Scientist: The target is a predicted transcriptional regulator from the Terrabacteria group: MQTSPTTQVKLGLRIKDLREERGLSQYACAPLLKVSRTYLADLECGRRNVSLARLASIAEGFGITLEELFKGL

The starting antibody Fv, numbered sequentially along each chain, is: VH: QVQLQQSGPRLVRPSQTLSLTCAISGDSVSNEEMFGSWIRQSPSRGLEWLGRTGYKDDWYNDYAVSVKSRITVNPDTSRNQFTLQLNSVTPEDTALYYCAREIDTYHSDYIDYWGQGTLVTVSS VL: QSALTQPASVSGSPGQSITISCTGTSSDIGYSVYVSWYQQHPDKAPKVLLYDVSNRPSGVSSRFSGSKSGNTASLTISGLQAEDQADYHCSSLTSSREWVFGGGTKLTVL

Here is the predicted structure of the unmutated complex.
């Protein structure tokens, strides 16, 4: 239970939701987003400070805009 | 073509800190497709992965649970090196220590190049 | 004490095929495709032989092949040669992103 999760934690949860909506394991999803599986696992757990370039790549991999990626953040 | 060259003392007293350095040529310690890793080998425990450092948007580390409270692995980008510090050593830390390049891409994870090894003895 | 179980030794004659097993759990070999095999000659550092279960790096003979089923990975060496005499270690990346290794198998070429 978090009263004020960090932006990194919220983004990680958002990315996990996007992946699970598509029925993808982290293993299957990582190539789509052009990140390693270990990076994706860390990202979903909120342990990464993600660069803008990588955020754009992630959004492109999901077929959404950056605005959609940040929805609810 | 990638080479890893180790250096550091071979004898360390109990309770002191074991420090080793690994220099990389043919690749960069900041290459986002690799980690610098430390692995040790002893007759009683075989090969044992200790930890890694890597750069993916920022620097981070992972450490084996067995040594997590005592280990630090740090990059040195100016010298293209990474280090191992293992605190509070005991004779059970006596082993042949290897540094290694760990490949980490969106397709593959494995260890491809190993340093020459440094036998570190922990003894009074 | 190894996280992965390998036979301590295997032997074969030149020209034969041998298989080395590596058994783990659902949190390592059963979890991921990141299974590797390393060949280690006496007094030398390990050298990667296979990665991602069955992929060979450039320069590794096609006599070496790998597979896995459930929690067990296998290395097969066909056309056994004298220079294949070495220790063989399996490794797996766990769900917690640690590498775990087998205890190693000493291959003797008769």
């Amino acid at each position: 239970m978090q009263t004020s999760p960090t932006t990194q934690v919220k983004l990680g949860l958002r990315i996990k939701d996007l992946r699970e909506e598509r029925g993808l394991s982290q293993y299957a999803c990582a190539p789509l987003l052009k990140v390693s599986r270990t990076y994706l696992a860390d990202l979903e757990c909120g342990r990464r400070n993600v660069s803008l370039a990588r955020l754009a790549s992630i959004a492109e991999g999901f077929g959404i805009t950056l605005e959609e990626l940040f929805k609810g953040l | 073509q990638v080479q890893l060259q180790q250096s550091g003392p071979r004898l360390v007293r109990p309770s002191q800190t074991l420090s080793l350095t690994c220099a990389i040529s043919g690749d960069s310690v900041s290459n986002e497709e690799m980690f610098g890793s430390w692995i040790r080998q002893s007759p009683s425990r075989g090969l044992e992965w200790l930890g890694r450092t890597g750069y993916k948007d920022d620097w981070y580390n992972d450490y084996a649970v067995s040594v997590k409270s005592r280990i630090t692995v740090n990059p040195d980008t100016s010298r293209n090196q990474f280090t191992l510090q293992l605190n509070s050593v005991t004779p059970e830390d006596t082993a042949l220590y290897y540094c290694a390049r760990e490949i980490d891409t969106y397709h593959s994870d494995y260890i491809d190049y190993w340093g020459q090894g440094t036998l570190v003895t922990v003894s009074s | 004490q190894s996280a992965l179980t390998q036979p301590a030794s295997v032997s074969g004659s030149p020209g034969q095929s041998i298989t080395i097993s590596c058994t783990g759990t659902s949190s390592d070999i059963g979890y991921s495709v990141y299974v590797s095999w390393y060949q280690q000659h006496p007094d030398k550092a390990p050298k990667v032989l296979l990665y991602d279960v069955s992929n060979r790096p450039s320069g590794v003979s096609s006599r070496f092949s790998g597979s896995k089923s459930g929690n067990t990975a296998s290395l097969t060496i066909s056309g056994l040669q004298a220079e294949d005499q070495a220790d063989y270690h399996c490794s797996s990346l766990t769900s917690s992103r640690e590498w775990v290794f087998g205890g190693g198998t000493k291959l003797t070429v008769l």

Colleague: All structures and binding changes here are computed predictions, not measurements.

Scientist: Is the VH D57F mutant a stronger or weaker binder than the starting design?

Colleague: Weaker, by prediction. VH Asp57, in CDR-H2, hydrogen-bonds to target Tyr39 and Ser51 and forms a salt bridge with Arg54. Phenylalanine can do neither, which may explain the loss, though this mutant has no reliable structure.

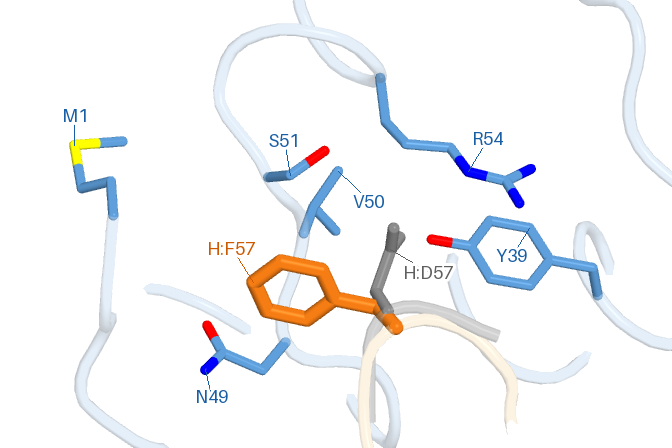
VH D57F near target Tyr39, Ser51 and Arg54, with the old side chain gray, the new one orange and target residues blue. Throughout, dashed lines are the polar contacts of just the one model drawn; the discussion ignores those that don't recur across predictions.

Scientist: Does VH D57E/VL Y34L gain or lose affinity?

Colleague: Neither; predicted affinity is about the same, so the starting design stays. VH Glu57 keeps the bonds to target Tyr39, Ser51 and Arg54. In CDR-L1, VL Leu34 still rests against target Tyr27 but loses tyrosine's contact with Arg37. A new salt bridge from VH Asp109 to that arginine may compensate.

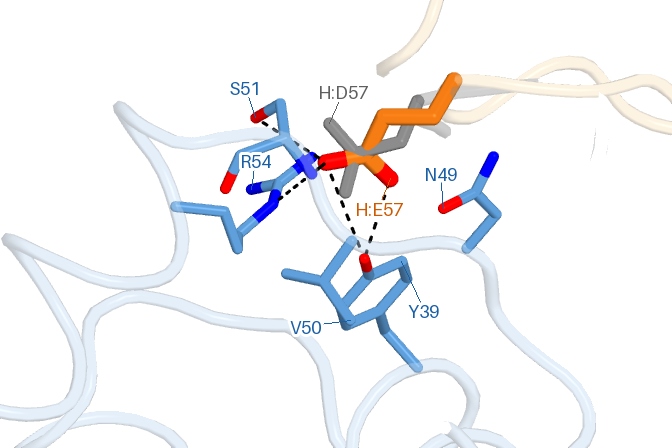
VH D57E beside target Tyr39, Ser51 and Arg54.

Scientist: Suppose VL R97N is introduced. Is binding predicted to drop?

Colleague: No, it is predicted to rise sharply, making this the best design so far. VL Arg97, in CDR-L3, pairs with target Asp42 but sits near the positive Arg47. Asparagine gives up that salt bridge, stays against target Thr38, and hydrogen-bonds to its backbone and to Arg37. Less repulsion and the new bonds probably both help.

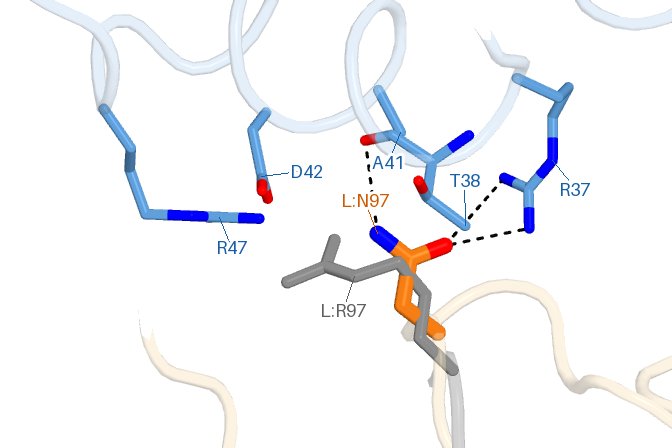
VL R97N among target Arg37, Thr38, Asp42 and Arg47.

Scientist: With VL Asn97 carried forward, is VH Y60E neutral?

Colleague: No, it is predicted to be detrimental. VH Tyr60, in CDR-H2, hydrogen-bonds to target Asp42 and lies against Arg48. Glutamate keeps only the arginine contact, and its charge may be unwelcome near the aspartate.

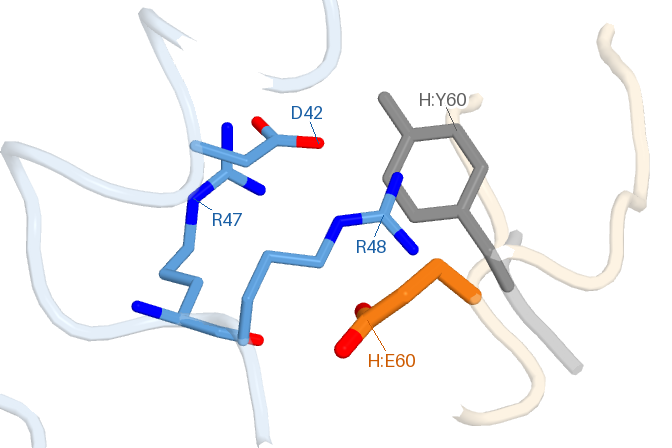
VH Y60E with target Asp42, Arg47 and Arg48.

Scientist: Is VH F35E/VH D57E stronger or weaker than the best design so far?

Colleague: Much weaker in the prediction, with no dependable placement on the target. VH Phe35, in CDR-H1, only grazes target Thr38. Since VH Glu57 is tolerated in an earlier mutant, replacing that ring with a charge is the likelier problem, but neither substitution is tested alone.

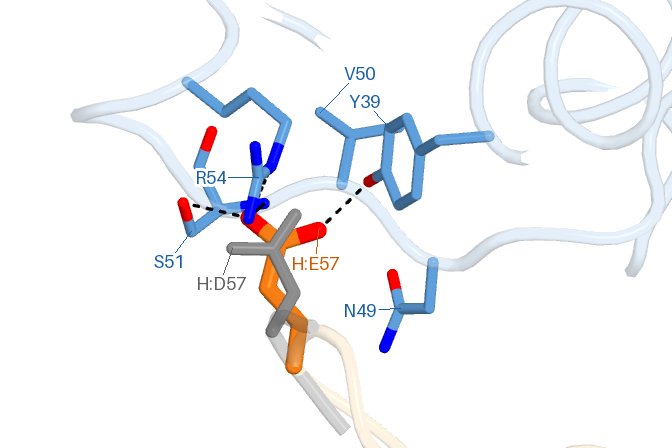
The VH D57E substitution with target Tyr39, Ser51 and Arg54.

Scientist: Does VH F35Y/VL S95V gain or lose affinity?

Colleague: It gains predicted affinity, and both substitutions carry forward. The added hydroxyl of VH Tyr35 hydrogen-bonds to target Thr38, while VL Val95 in CDR-L3, like the serine, only brushes target Arg37. VH Tyr60 also gains packing and a hydrogen bond with target Arg47. The hydroxyl is a plausible cause, but the credit cannot be divided.

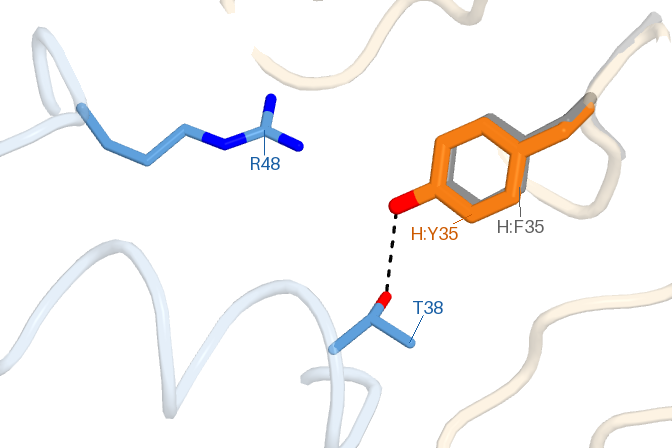
VH F35Y next to target Thr38 and Arg48.

Scientist: If VH Y106D/VL N97R is added, is binding expected to drop?

Colleague: Yes, it is expected to drop steeply. VH Tyr106, in CDR-H3, covers target Pro31, Lys34 and Val35, a surface that a small, charged aspartate probably suits poorly. VL Arg97 also undoes the favorable asparagine substitution. Both may matter, but the modelled complex is too uncertain to show new contacts.

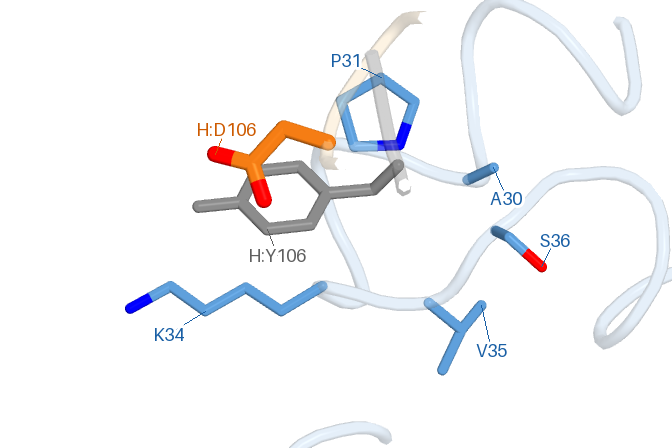
VH Y106D laid onto the earlier design's pose, near target Pro31, Lys34 and Val35.

Scientist: Is VL N97Q a neutral substitution?

Colleague: No, predicted binding weakens. Glutamine has the same amide on a longer arm, yet it loses the hydrogen bonds to target Arg37 and the Thr38 backbone, suggesting that length matters here. VL Tyr31 and VL Ser32 also lose contacts with target Tyr27.

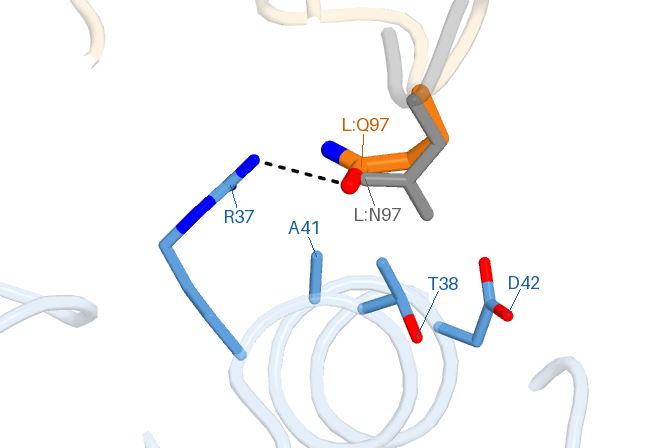
VL N97Q amid target Arg37, Thr38, Ala41 and Asp42.

Scientist: Which describes VL L93Y better, a stronger binder or a weaker one?

Colleague: A far weaker one, as modelled. VL Leu93, in CDR-L3, lightly touches target Tyr27, Arg37 and Thr38. Tyrosine presses against that threonine, while hydrogen bonds from VH Tyr35 to target Thr38 and from VH Tyr60 to target Arg47 disappear. The larger ring seems to disturb the neighboring interface, despite some new bonds elsewhere.

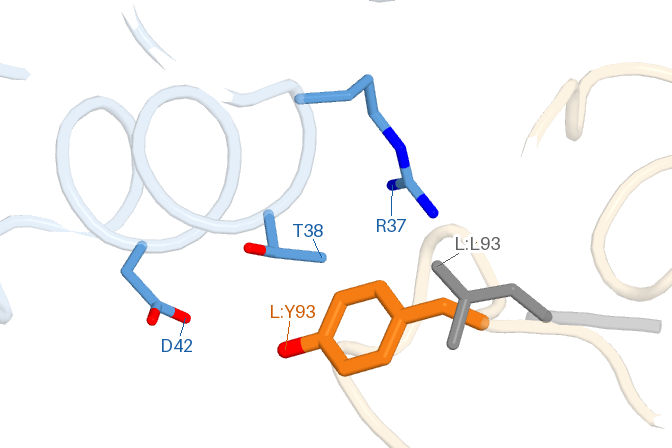
VL L93Y facing target Arg37, Thr38 and Asp42.

Scientist: Does VH K56Y/VH Y60E gain or lose affinity?

Colleague: It loses a great deal of predicted affinity. In CDR-H2, VH Lys56 leans only on target Tyr39, and tyrosine adds contacts with Val35, Ser36 and Arg54. But VH Glu60 gives up target Asp42 and Arg47, and VH Tyr35 loses its bond to target Thr38. VH Y60E is unfavorable alone, so it probably contributes; the effect of VH K56Y itself is unknown.

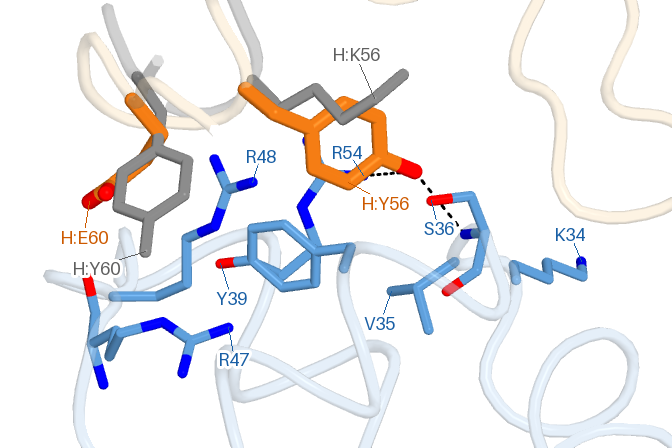
VH K56Y/VH Y60E with target Val35, Tyr39, Arg47, Arg48 and Arg54.

Scientist: Assume VL Y34D/VL N97E is introduced. Does binding fall?

Colleague: Yes, it is predicted to fall. VL Asp34 scarcely reaches target Tyr27 and Arg37, where the tyrosine ring packs. VL Glu97 gains a salt bridge to target Arg47 but approaches the negative Asp42 and loses asparagine's bonds to Arg37 and Thr38. Either charge at VL 97 thus meets a like charge, though the lost ring may also matter.

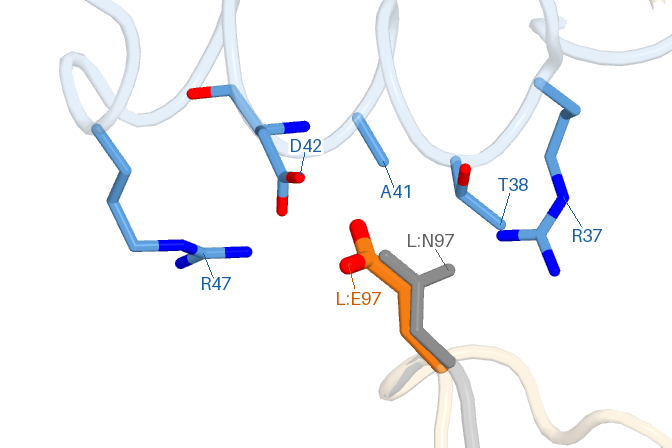
VL N97E near target Arg37, Thr38, Asp42 and Arg47.

Scientist: Is VH T105I neutral for binding?

Colleague: Yes, it is predicted to be about neutral, and it is not kept. Threonine and isoleucine both just skim target Ser36, so this CDR-H3 position appears to contribute little.

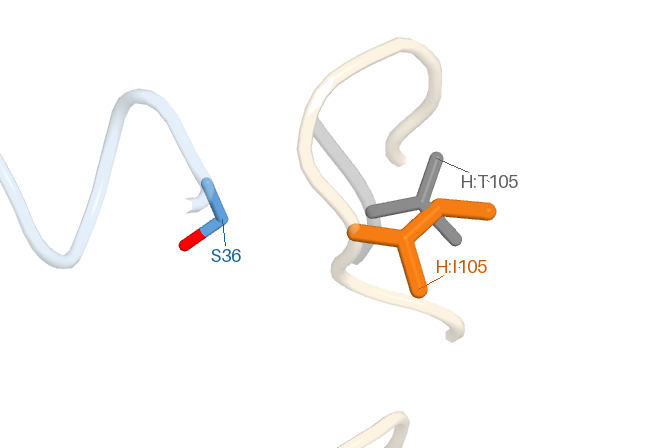
VH T105I beside target Ser36.

Scientist: Does VH D57Q make a stronger or a weaker binder?

Colleague: A much weaker one, by prediction. Glutamine still hydrogen-bonds to target Ser51 and touches Arg54, but the salt bridge is gone, as are the bonds to target Tyr39 and the Ser51 backbone. This suggests that a polar group is not enough without the negative charge.

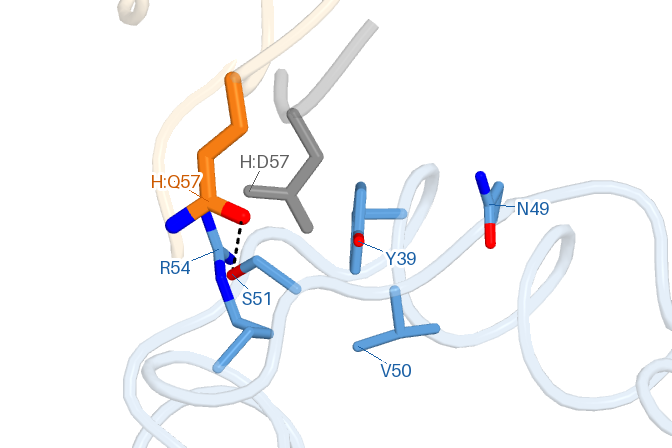
VH D57Q among target Tyr39, Ser51 and Arg54.

Scientist: Is affinity gained or lost with VL Y31Q?

Colleague: Predicted affinity rises, and this becomes the best design so far. VL Tyr31, in CDR-L1, hydrogen-bonds to target Gln26 and lies against Tyr27. Glutamine hardly touches that target tyrosine, and VL Ser32 loses its bond to it too. The contacts do not explain the gain.

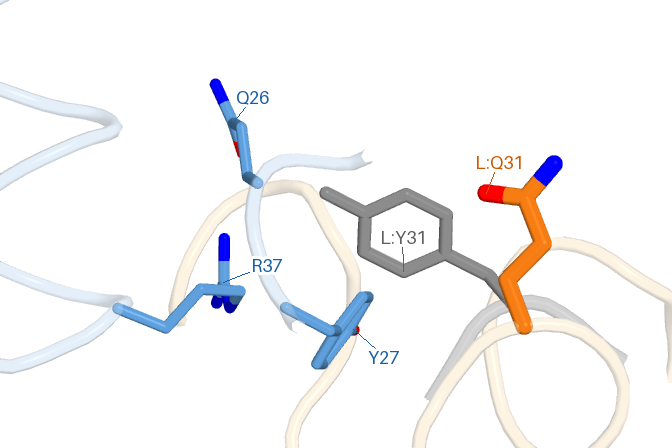
VL Y31Q with target Gln26, Tyr27 and Arg37.

Scientist: Suppose VH Y60L/VL N97R is added. Is binding predicted to drop?

Colleague: Yes, a large drop is predicted. VH Leu60 still packs against target Asp42, Arg47 and Arg48 but loses tyrosine's hydrogen bond to Arg47. VL Arg97 regains its salt bridge to target Asp42, but again approaches Arg47 and forfeits the bonds to Arg37 and Thr38. The reversion probably contributes, while leucine's share is unclear.

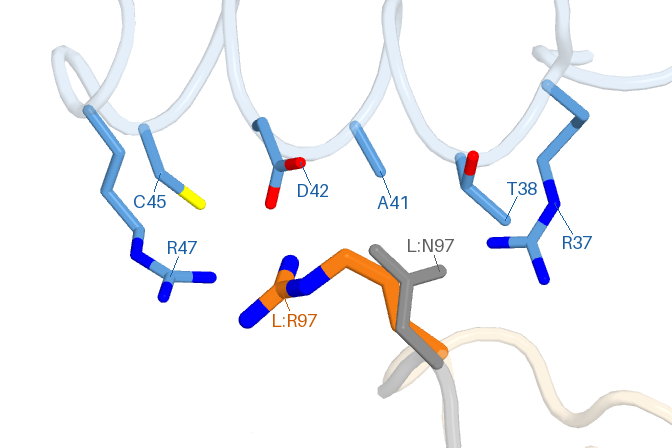
VL N97R among target Arg37, Thr38, Asp42 and Arg47.

Scientist: Which design is best overall?

Colleague: It is VH F35Y/VL Y31Q/VL S95V/VL R97N, which has a confidently modelled interface and is predicted to bind far better than the start: VH: QVQLQQSGPRLVRPSQTLSLTCAISGDSVSNEEMYGSWIRQSPSRGLEWLGRTGYKDDWYNDYAVSVKSRITVNPDTSRNQFTLQLNSVTPEDTALYYCAREIDTYHSDYIDYWGQGTLVTVSS VL: QSALTQPASVSGSPGQSITISCTGTSSDIGQSVYVSWYQQHPDKAPKVLLYDVSNRPSGVSSRFSGSKSGNTASLTISGLQAEDQADYHCSSLTVSNEWVFGGGTKLTVL

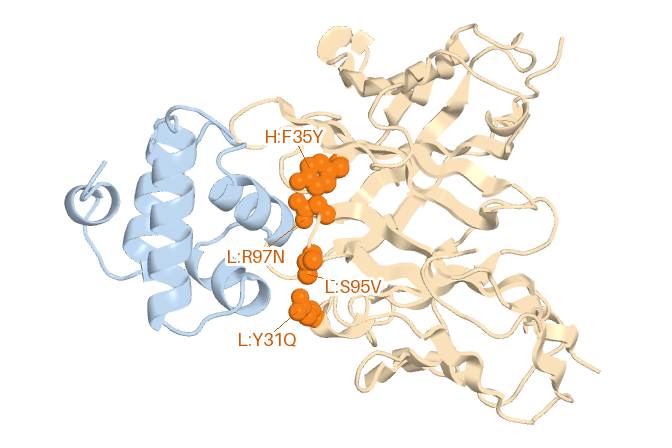
The whole final complex, with the target pale blue, the binder pale orange and side chains that differ from the start as orange spheres.

Scientist: What does this target want from a binder?

Colleague: The predictions favor an acidic side chain at VH 57, facing target Tyr39, Ser51 and Arg54, and a short, neutral asparagine at VL 97, bonding to target Arg37, Thr38 and Asp42. They favor tyrosine at VH 60, against target Asp42, Arg47 and Arg48, and VH Tyr35, bonded to target Thr38, in combination with VL Val95. Glutamine is preferred to tyrosine at VL 31 for unclear reasons.

VH Tyr106 and VL Tyr34 supply aromatic packing, though neither is tested alone. VH Glu32 pairs with target Arg54, and VH Asp104 bonds to target Ser36 and Thr38, but neither is varied.

The predictions disfavor removing the charge at VH 57, a longer or charged residue at VL 97, a bulky ring at VL 93, and acids in place of the interface's aromatic residues, even with so many target arginines nearby.